# Mutating a nanobody against a bacterial thioredoxin

The target was thioredoxin from a Lentisphaerota bacterium, a member of the family of small proteins that reduce disulfides through a pair of cysteines.

Target sequence: MASIKEWDVKSFEEATASGVALVDFFAVWCGPCKMMMSVLEEAVAEFDESQVKVGKINIDECRELAVQYGIRTIPTFILFKDGQVADKLIGVQSRKALTNMIAGALE

Starting nanobody (VHH): EVQLQASGGGFVQPGGSLRLSCAASGSSLRIGSVGWFRQAPGKEREFVSAITASGRTTSYYADSVKGRFTISRDNSKNTVYLQMNSLRAEDTATYYCAPLIERPGFVTIKYWGQGTQVTVSS

Computed backbone of the complex, before any changes:
């Protein structure tokens, strides 16, 4: 089953360089971000680690990534496919919205 | 939407202390959740501390300042404070306070007004 890892800049770059990766941009002071963690865990459990790499980025610890992707509203979910941004969702999302986002990239 | 102003910066020796203030423009506006951020010349803005107003009041700190900085709120003065103790040269930066705009399902950060300069030098 896929699991959510906390990435730093180096592991983010490695994980998103190829294949399908989902990134959750968050901050520790963000209430909606905390609420989404259980929802994201449920959504990613539907997939295998070979299908999608899933990580979270603390925007206060990985500031260059937050700047690079223009993250001003959190949580923000960005889907990468083969090194490129393929999809983006902002704010609290349903489990189905997240699973549909991942599934769409796997087609 | 609340406009916030940071003040209280200055020059201080290493190991010294300063207290920064974050107050709303216009006396009728209530300060909500507030984040402190800082930016040194040539570097990107970084998170320092935050205090929430929704639900329980909770304080948050970047690892680099934990144990040295304390964020607090004085509702009678409609002001948030950042007490900075044991200051180091790396704390030199322009400090900004910003409202953390909380909405159902997301938080947006917006920076308002000028920052206040903190310079730590011997």
């Amino acid at each position: 089953m896929a699991s959510i890892k906390e990435w730093d800049v180096k592991s983010f770059e490695e994980a998103t360089a190829s294949g399908v990766a989902l990134v959750d941009f968050f901050a520790v002071w963000c209430g909606p971000c905390k609420m989404m963690m259980s929802v994201l865990e449920e959504a990613v459990a539907e997939f295998d680690e070979s299908q999608v790499k899933v990580g979270k980025i603390n925007i206060d610890e990985c500031r260059e990534l937050a700047v690079q992707y223009g993250i001003r509203t959190i949580p923000t979910f960005i889907l990468f496919k083969d090194g490129q941004v393929a999809d983006k969702l902002i704010g609290v999302q349903s489990r189905k919205a997240l699973t549909n986002m991942i599934a769409g990239a796997l087609e | 939407e609340v406009q916030l102003q940071a003040s209280g910066g200055g020059f201080v020796q290493p190991g010294g202390s300063l207290r920064l203030s974050c107050a709303a423009s216009g006396s009728s506006l209530r300060i909500g959740s507030v984040g402190w951020f800082r930016q040194a010349p040539g570097k990107e803005r970084e998170f320092v501390s935050a205090i929430t107003a929704s639900g329980r009041t909770t304080s948050y700190y970047a690892d680099s300042v934990k144990g040295r900085f304390t964020i607090s709120r004085d509702n009678s003065k409609n002001t948030v404070y950042l007490q900075m103790n044991s200051l180091r040269a790396e704390d030199t930066a322009t400090y900004y306070c910003a409202p953390l705009i909380e909405r159902p399902g997301f938080v947006t950060i917006k920076y308002w007004g000028q920052g206040t300069q903190v310079t730590v030098s011997s």

The site took in the target's active-site segment, from Val28 and Trp29 to Pro32, and the neighbouring loops at Arg72 to Pro75 and Gly91 to Val92. The starting binder met it with CDR3, CDR2 and part of the framework. Numbering runs sequentially along each chain and follows no antibody scheme.

All structures and shifts in binding came from computation, and none was measured. Each mutant was made from, and compared with, the best design so far, called the template.

## p.Phe106Gln/p.Thr108Asn

Computed binding went down with the CDR3 pair p.Phe106Gln/p.Thr108Asn. In the template, Phe106 had rested against target Thr73 while Thr108 hydrogen-bonded to it. The mutant could not be placed reliably, so its contacts were unknown, and either mutation could have been responsible.

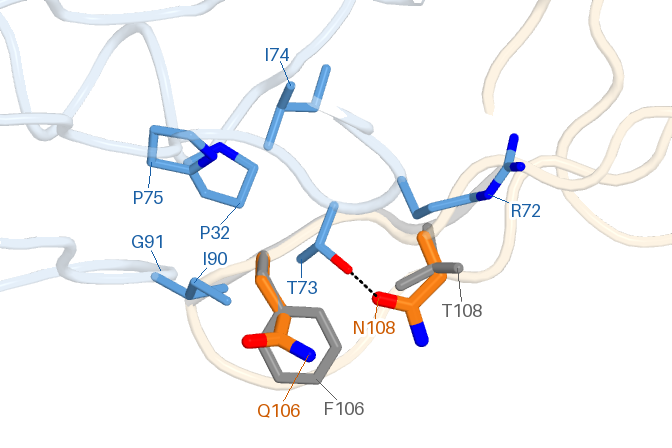
The p.Phe106Gln/p.Thr108Asn mutations, with old side chains in gray, new ones in orange, and target residues including Arg72, Thr73 and Gly91 in blue. The close-ups each come from a single predicted structure, whose polar contacts are dashed; only those that persist from model to model count as bonds in the text.

## p.Arg56Gly/p.Phe106Met

With p.Arg56Gly/p.Phe106Met, computed binding went up, and this mutant became the template. Position 56 in CDR2 made no lasting target contact before or after. Met106 kept the packing on target Thr73 and also reached Gly91. A flexible, nonpolar chain may have fitted better between those loops, although its effect was not separated from that of Gly56.

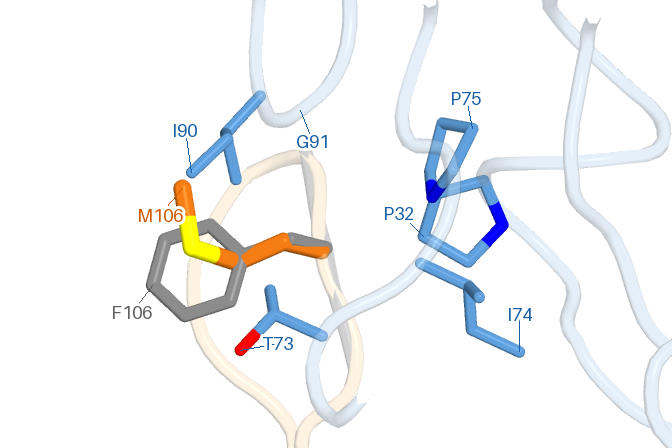
The p.Phe106Met mutation beside target Thr73, Pro75, Ile90 and Gly91.

## p.Ala50Ser/p.Gly105Arg

The pair p.Ala50Ser/p.Gly105Arg sent computed binding down sharply. Ala50 in CDR2 had packed against target Trp29, and Gly105 in CDR3 had shared a main-chain hydrogen bond with target Val92. No dependable model of the complex emerged. A hydroxyl against the indole or a long side chain in place of glycine could each have been disruptive.

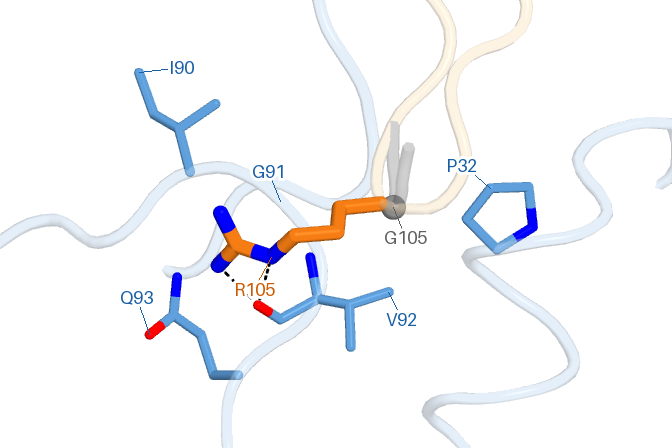
The p.Gly105Arg mutation near target Pro32, Gly91, Val92 and Gln93.

## p.Gly105Gln/p.Ile109Tyr

Computed binding fell steeply for p.Gly105Gln/p.Ile109Tyr. Ile109 in CDR3 had both leaned on target Trp29 and paired its backbone with that of Arg72, so each mutation altered a residue bonded to the target's main chain. The mutant's position on the target was uncertain, leaving the cause unresolved.

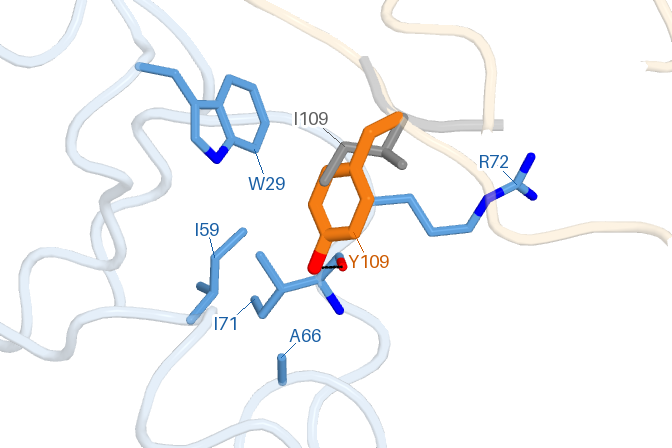
The p.Ile109Tyr mutation among target Trp29, Ile59, Ala66, Ile71 and Arg72.

## p.Thr52Val/p.Gly105Tyr

Combining p.Thr52Val/p.Gly105Tyr took computed binding far down. Thr52 in CDR2 had only grazed target Trp29, and the mutant gave no trustworthy pose to compare. Because valine is about the size of threonine, the likelier cause was tyrosine disturbing the loop where Gly105 had bonded to target Val92, but neither mutation was tested alone.

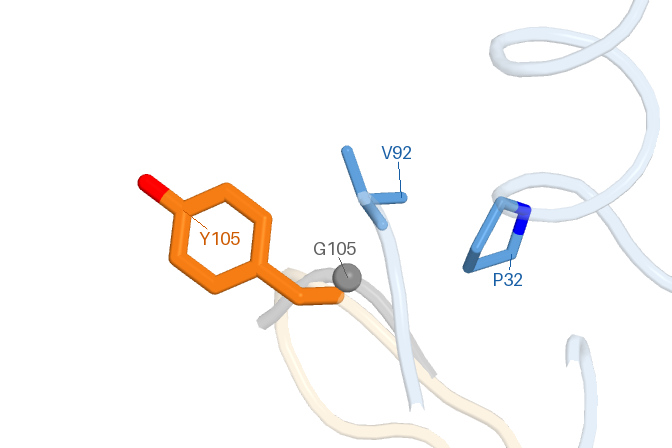
The p.Gly105Tyr mutation with target Pro32 and Val92.

## p.Thr52Met

On its own, p.Thr52Met drove computed binding up by a large margin, and it was carried forward. Where threonine had scarcely reached target Trp29, methionine packed against it. The longer chain probably covered more of the indole, and sulfur-containing side chains generally sit well on aromatic rings.

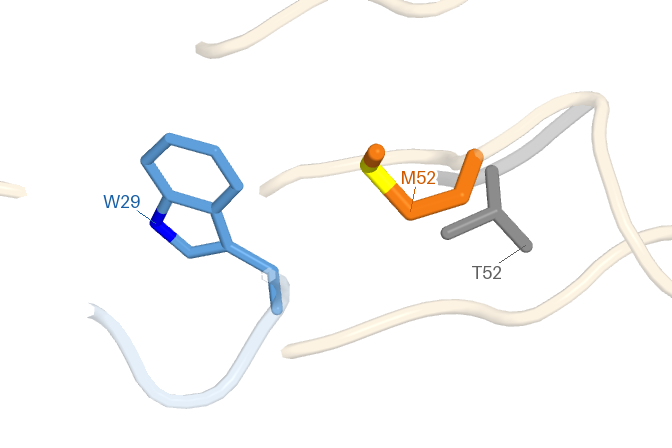
The p.Thr52Met mutation next to target Trp29.

## p.Leu100Phe/p.Lys110Gly

Computed binding rose with p.Leu100Phe/p.Lys110Gly, and both CDR3 mutations joined the template. Phe100 packed on target Trp29 as leucine had, perhaps over a broader surface. Lys110 had only brushed target Arg72, whereas Gly110 hydrogen-bonded to it through the backbone, and binder Tyr111 now lay against the same arginine. Glycine may have let the loop settle closer while removing a like charge, though the gain could not be divided between the mutations.

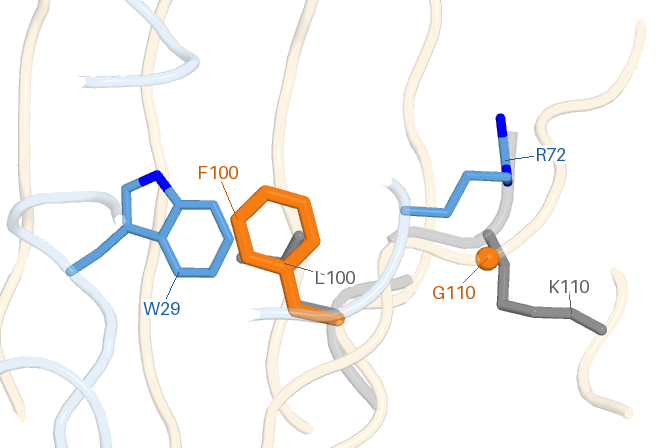
The p.Leu100Phe/p.Lys110Gly mutations with target Trp29 and Arg72.

## p.Phe100Val/p.Tyr111Phe

A large drop in computed binding followed p.Phe100Val/p.Tyr111Phe. Val100 still touched target Trp29, but binder Met52 lost its packing there, suggesting that the side chains around the indole supported one another. Phe111, lacking the tyrosine hydroxyl, kept only a glancing contact with target Arg72. Either loss could have contributed.

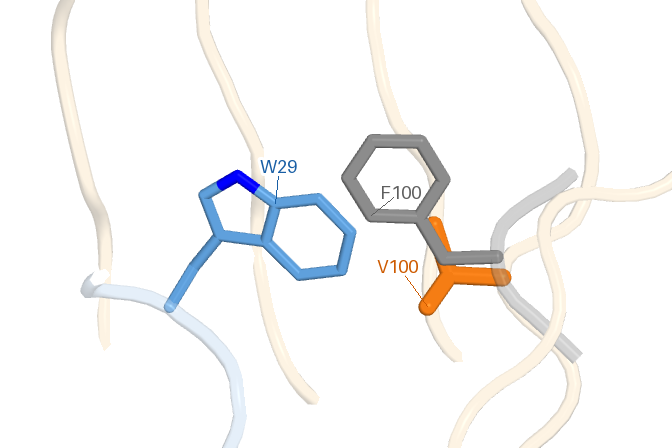
The p.Phe100Val mutation beside target Trp29.

## p.Gly110Ile

The single mutation p.Gly110Ile brought computed binding down. Ile110 made no persistent contact, and target Arg72 lost its hydrogen bond to that position, a hydrogen bond to the binder's Ile109 backbone, and the packing of binder Tyr111. Framework Glu44 also came near the like-charged target Glu64. A branched residue probably could not adopt the loop shape that glycine allowed.

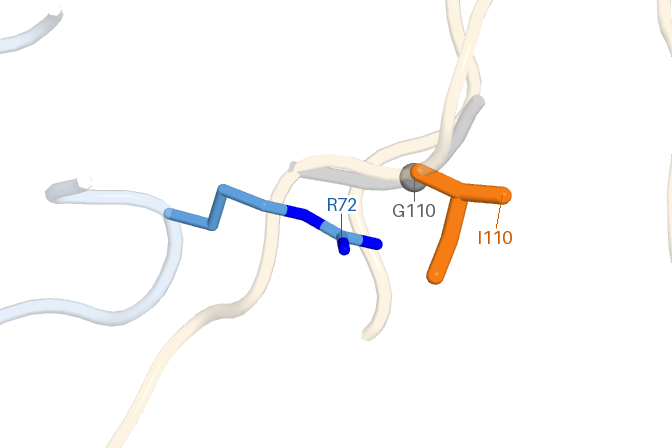
The p.Gly110Ile mutation near target Arg72.

## p.Thr108Tyr

Computed binding went down for p.Thr108Tyr. The threonine's hydrogen bond to target Thr73 disappeared, and the tyrosine lay against target Arg72 instead. The new packing apparently did not repay the loss of a short, well-placed polar contact.

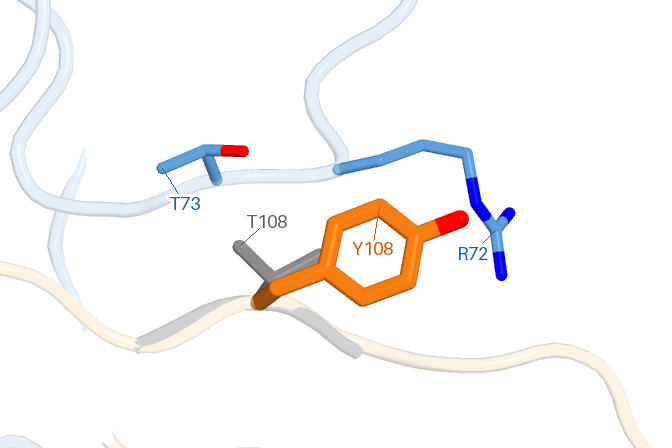
The p.Thr108Tyr mutation with target Arg72 and Thr73.

## p.Thr108Glu/p.Gly110Glu

With p.Thr108Glu/p.Gly110Glu, computed binding went a long way down. Glu108 merely skimmed target Arg72 and Thr73, without threonine's hydrogen bond, and Glu110 found no stable partner. Binder Ile109 also lost a backbone hydrogen bond to Arg72. Acidic residues might have seemed natural partners for an arginine, but neither formed a salt bridge in the model.

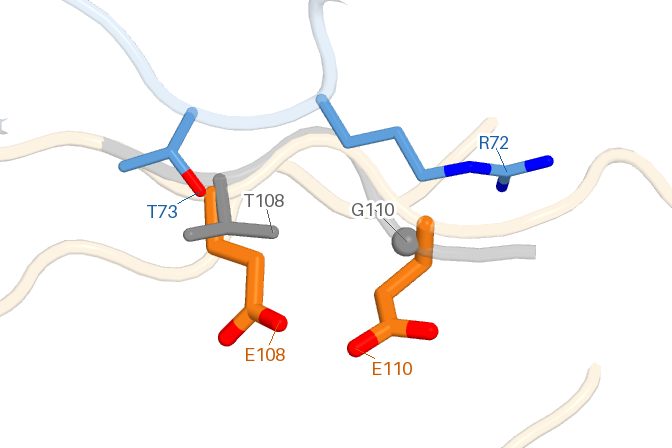
The p.Thr108Glu/p.Gly110Glu mutations beside target Arg72 and Thr73.

## p.Val107Ile/p.Tyr111Thr

The pair p.Val107Ile/p.Tyr111Thr left computed binding essentially level, and the template was retained. Ile107 in CDR3 preserved valine's packing on target Trp29 and Pro32 and its main-chain bond to Ile74, and added contact with Cys30. Thr111 gave up the tyrosine's packing on target Arg72. A gain and a loss may have cancelled, or both may have mattered little.

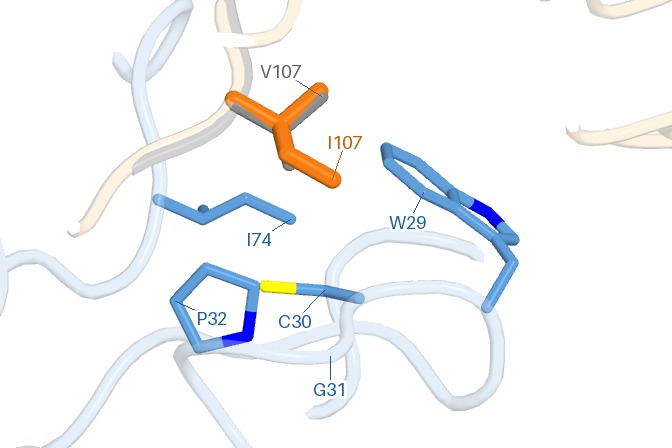
The p.Val107Ile mutation among target Trp29, Cys30, Pro32 and Ile74.

## p.Gly105Phe/p.Val107Trp

Computed binding dropped heavily with p.Gly105Phe/p.Val107Trp. The original residues had held CDR3 against the target backbone at Val92 and Ile74, and the mutant could not be positioned with confidence. Such close approaches plausibly left too little room for large rings, though tryptophan's own effect remained unknown.

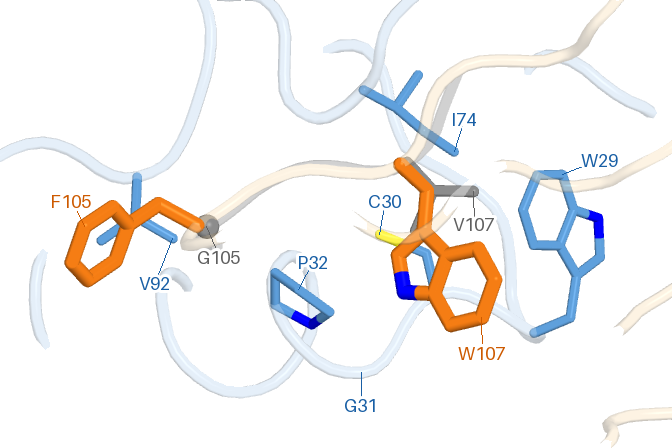
The p.Gly105Phe/p.Val107Trp mutations with target Trp29, Pro32, Ile74 and Val92.

## p.Phe100His

Introducing p.Phe100His lowered computed binding. Histidine still packed on target Trp29, so the contacts alone did not explain the decline. Its smaller, more polar ring may have been a poorer partner for the indole and costlier to bury.

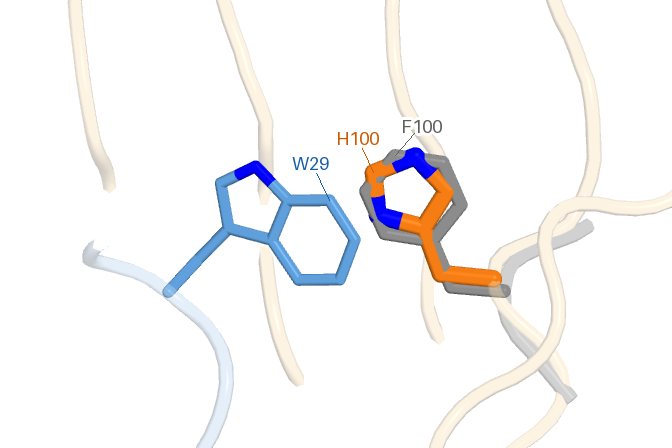
The p.Phe100His mutation next to target Trp29.

## p.Met52Ile/p.Gly110Lys

For p.Met52Ile/p.Gly110Lys, computed binding went down sharply. Ile52 stayed in contact with target Trp29, but the restored lysine did not engage the target. The Gly110 hydrogen bond to target Arg72 vanished, along with a backbone bond from binder Ile109 and the packing of Tyr111. This resembled p.Gly110Ile, and either lysine's charge or the branched residue at 52 may have deepened the fall.

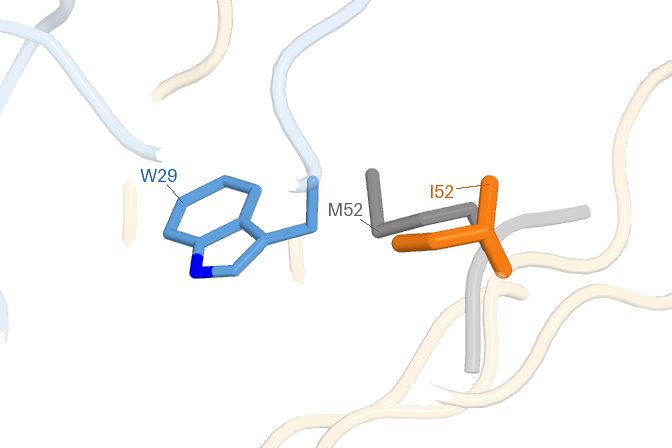
The p.Met52Ile mutation beside target Trp29.

## p.Gly110Pro/p.Tyr111Arg

Computed binding fell far below the template's with p.Gly110Pro/p.Tyr111Arg. Both new residues made only marginal contact with target Arg72, in place of a hydrogen bond and ring packing. Proline may have restricted the backbone, and the new arginine may have been repelled by the target's.

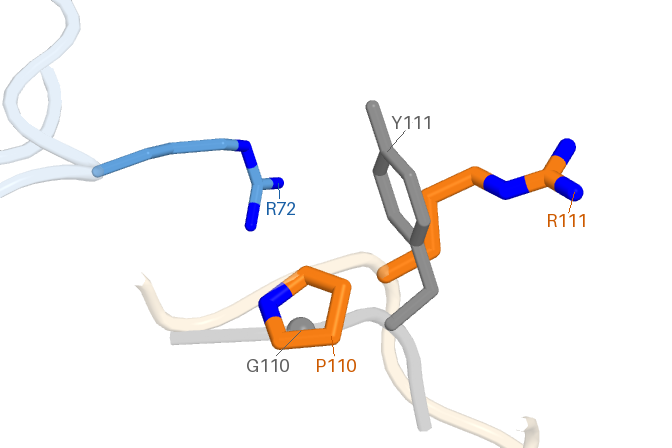
The p.Gly110Pro/p.Tyr111Arg mutations near target Arg72.

## p.Thr52Met/p.Arg56Gly/p.Leu100Phe/p.Phe106Met/p.Lys110Gly

The best design carried these accumulated mutations. Its interface was confidently modelled, and its computed binding stood far above that of the starting nanobody.

Final sequence: EVQLQASGGGFVQPGGSLRLSCAASGSSLRIGSVGWFRQAPGKEREFVSAIMASGGTTSYYADSVKGRFTISRDNSKNTVYLQMNSLRAEDTATYYCAPFIERPGMVTIGYWGQGTQVTVSS

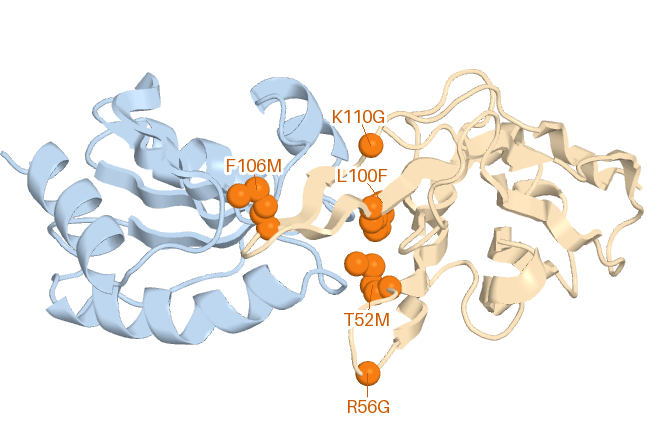
The whole final complex, with the target in pale blue, the binder in pale orange and side chains that differ from the start as orange spheres.

## What this thioredoxin wanted from a binder

The predictions favored a nonpolar enclosure for target Trp29, built from binder Phe47, Ala50, Met52, Tyr60, Phe100, Val107 and Ile109. The clearest gain came from long, flexible methionine at 52, and phenylalanine suited 100 better than histidine did.

They also favored a CDR3 whose backbone, at 105, 107 and 109, paired with target Val92, Ile74 and Arg72. Along it, the preferred residues were glycine at 105, methionine at 106, a compact branched side chain at 107, hydrogen-bonding threonine at 108 and glycine at 110. Tyr111 added packing on target Arg72, though one mutant lost it at no net cost.

The changes to avoid, by these predictions, were side chains at binder position 110, bulk or charge at 108, and smaller or more polar residues at 100. Gly105 also looked best left alone, since every mutant that replaced it lost a reliable pose, although each carried another mutation as well.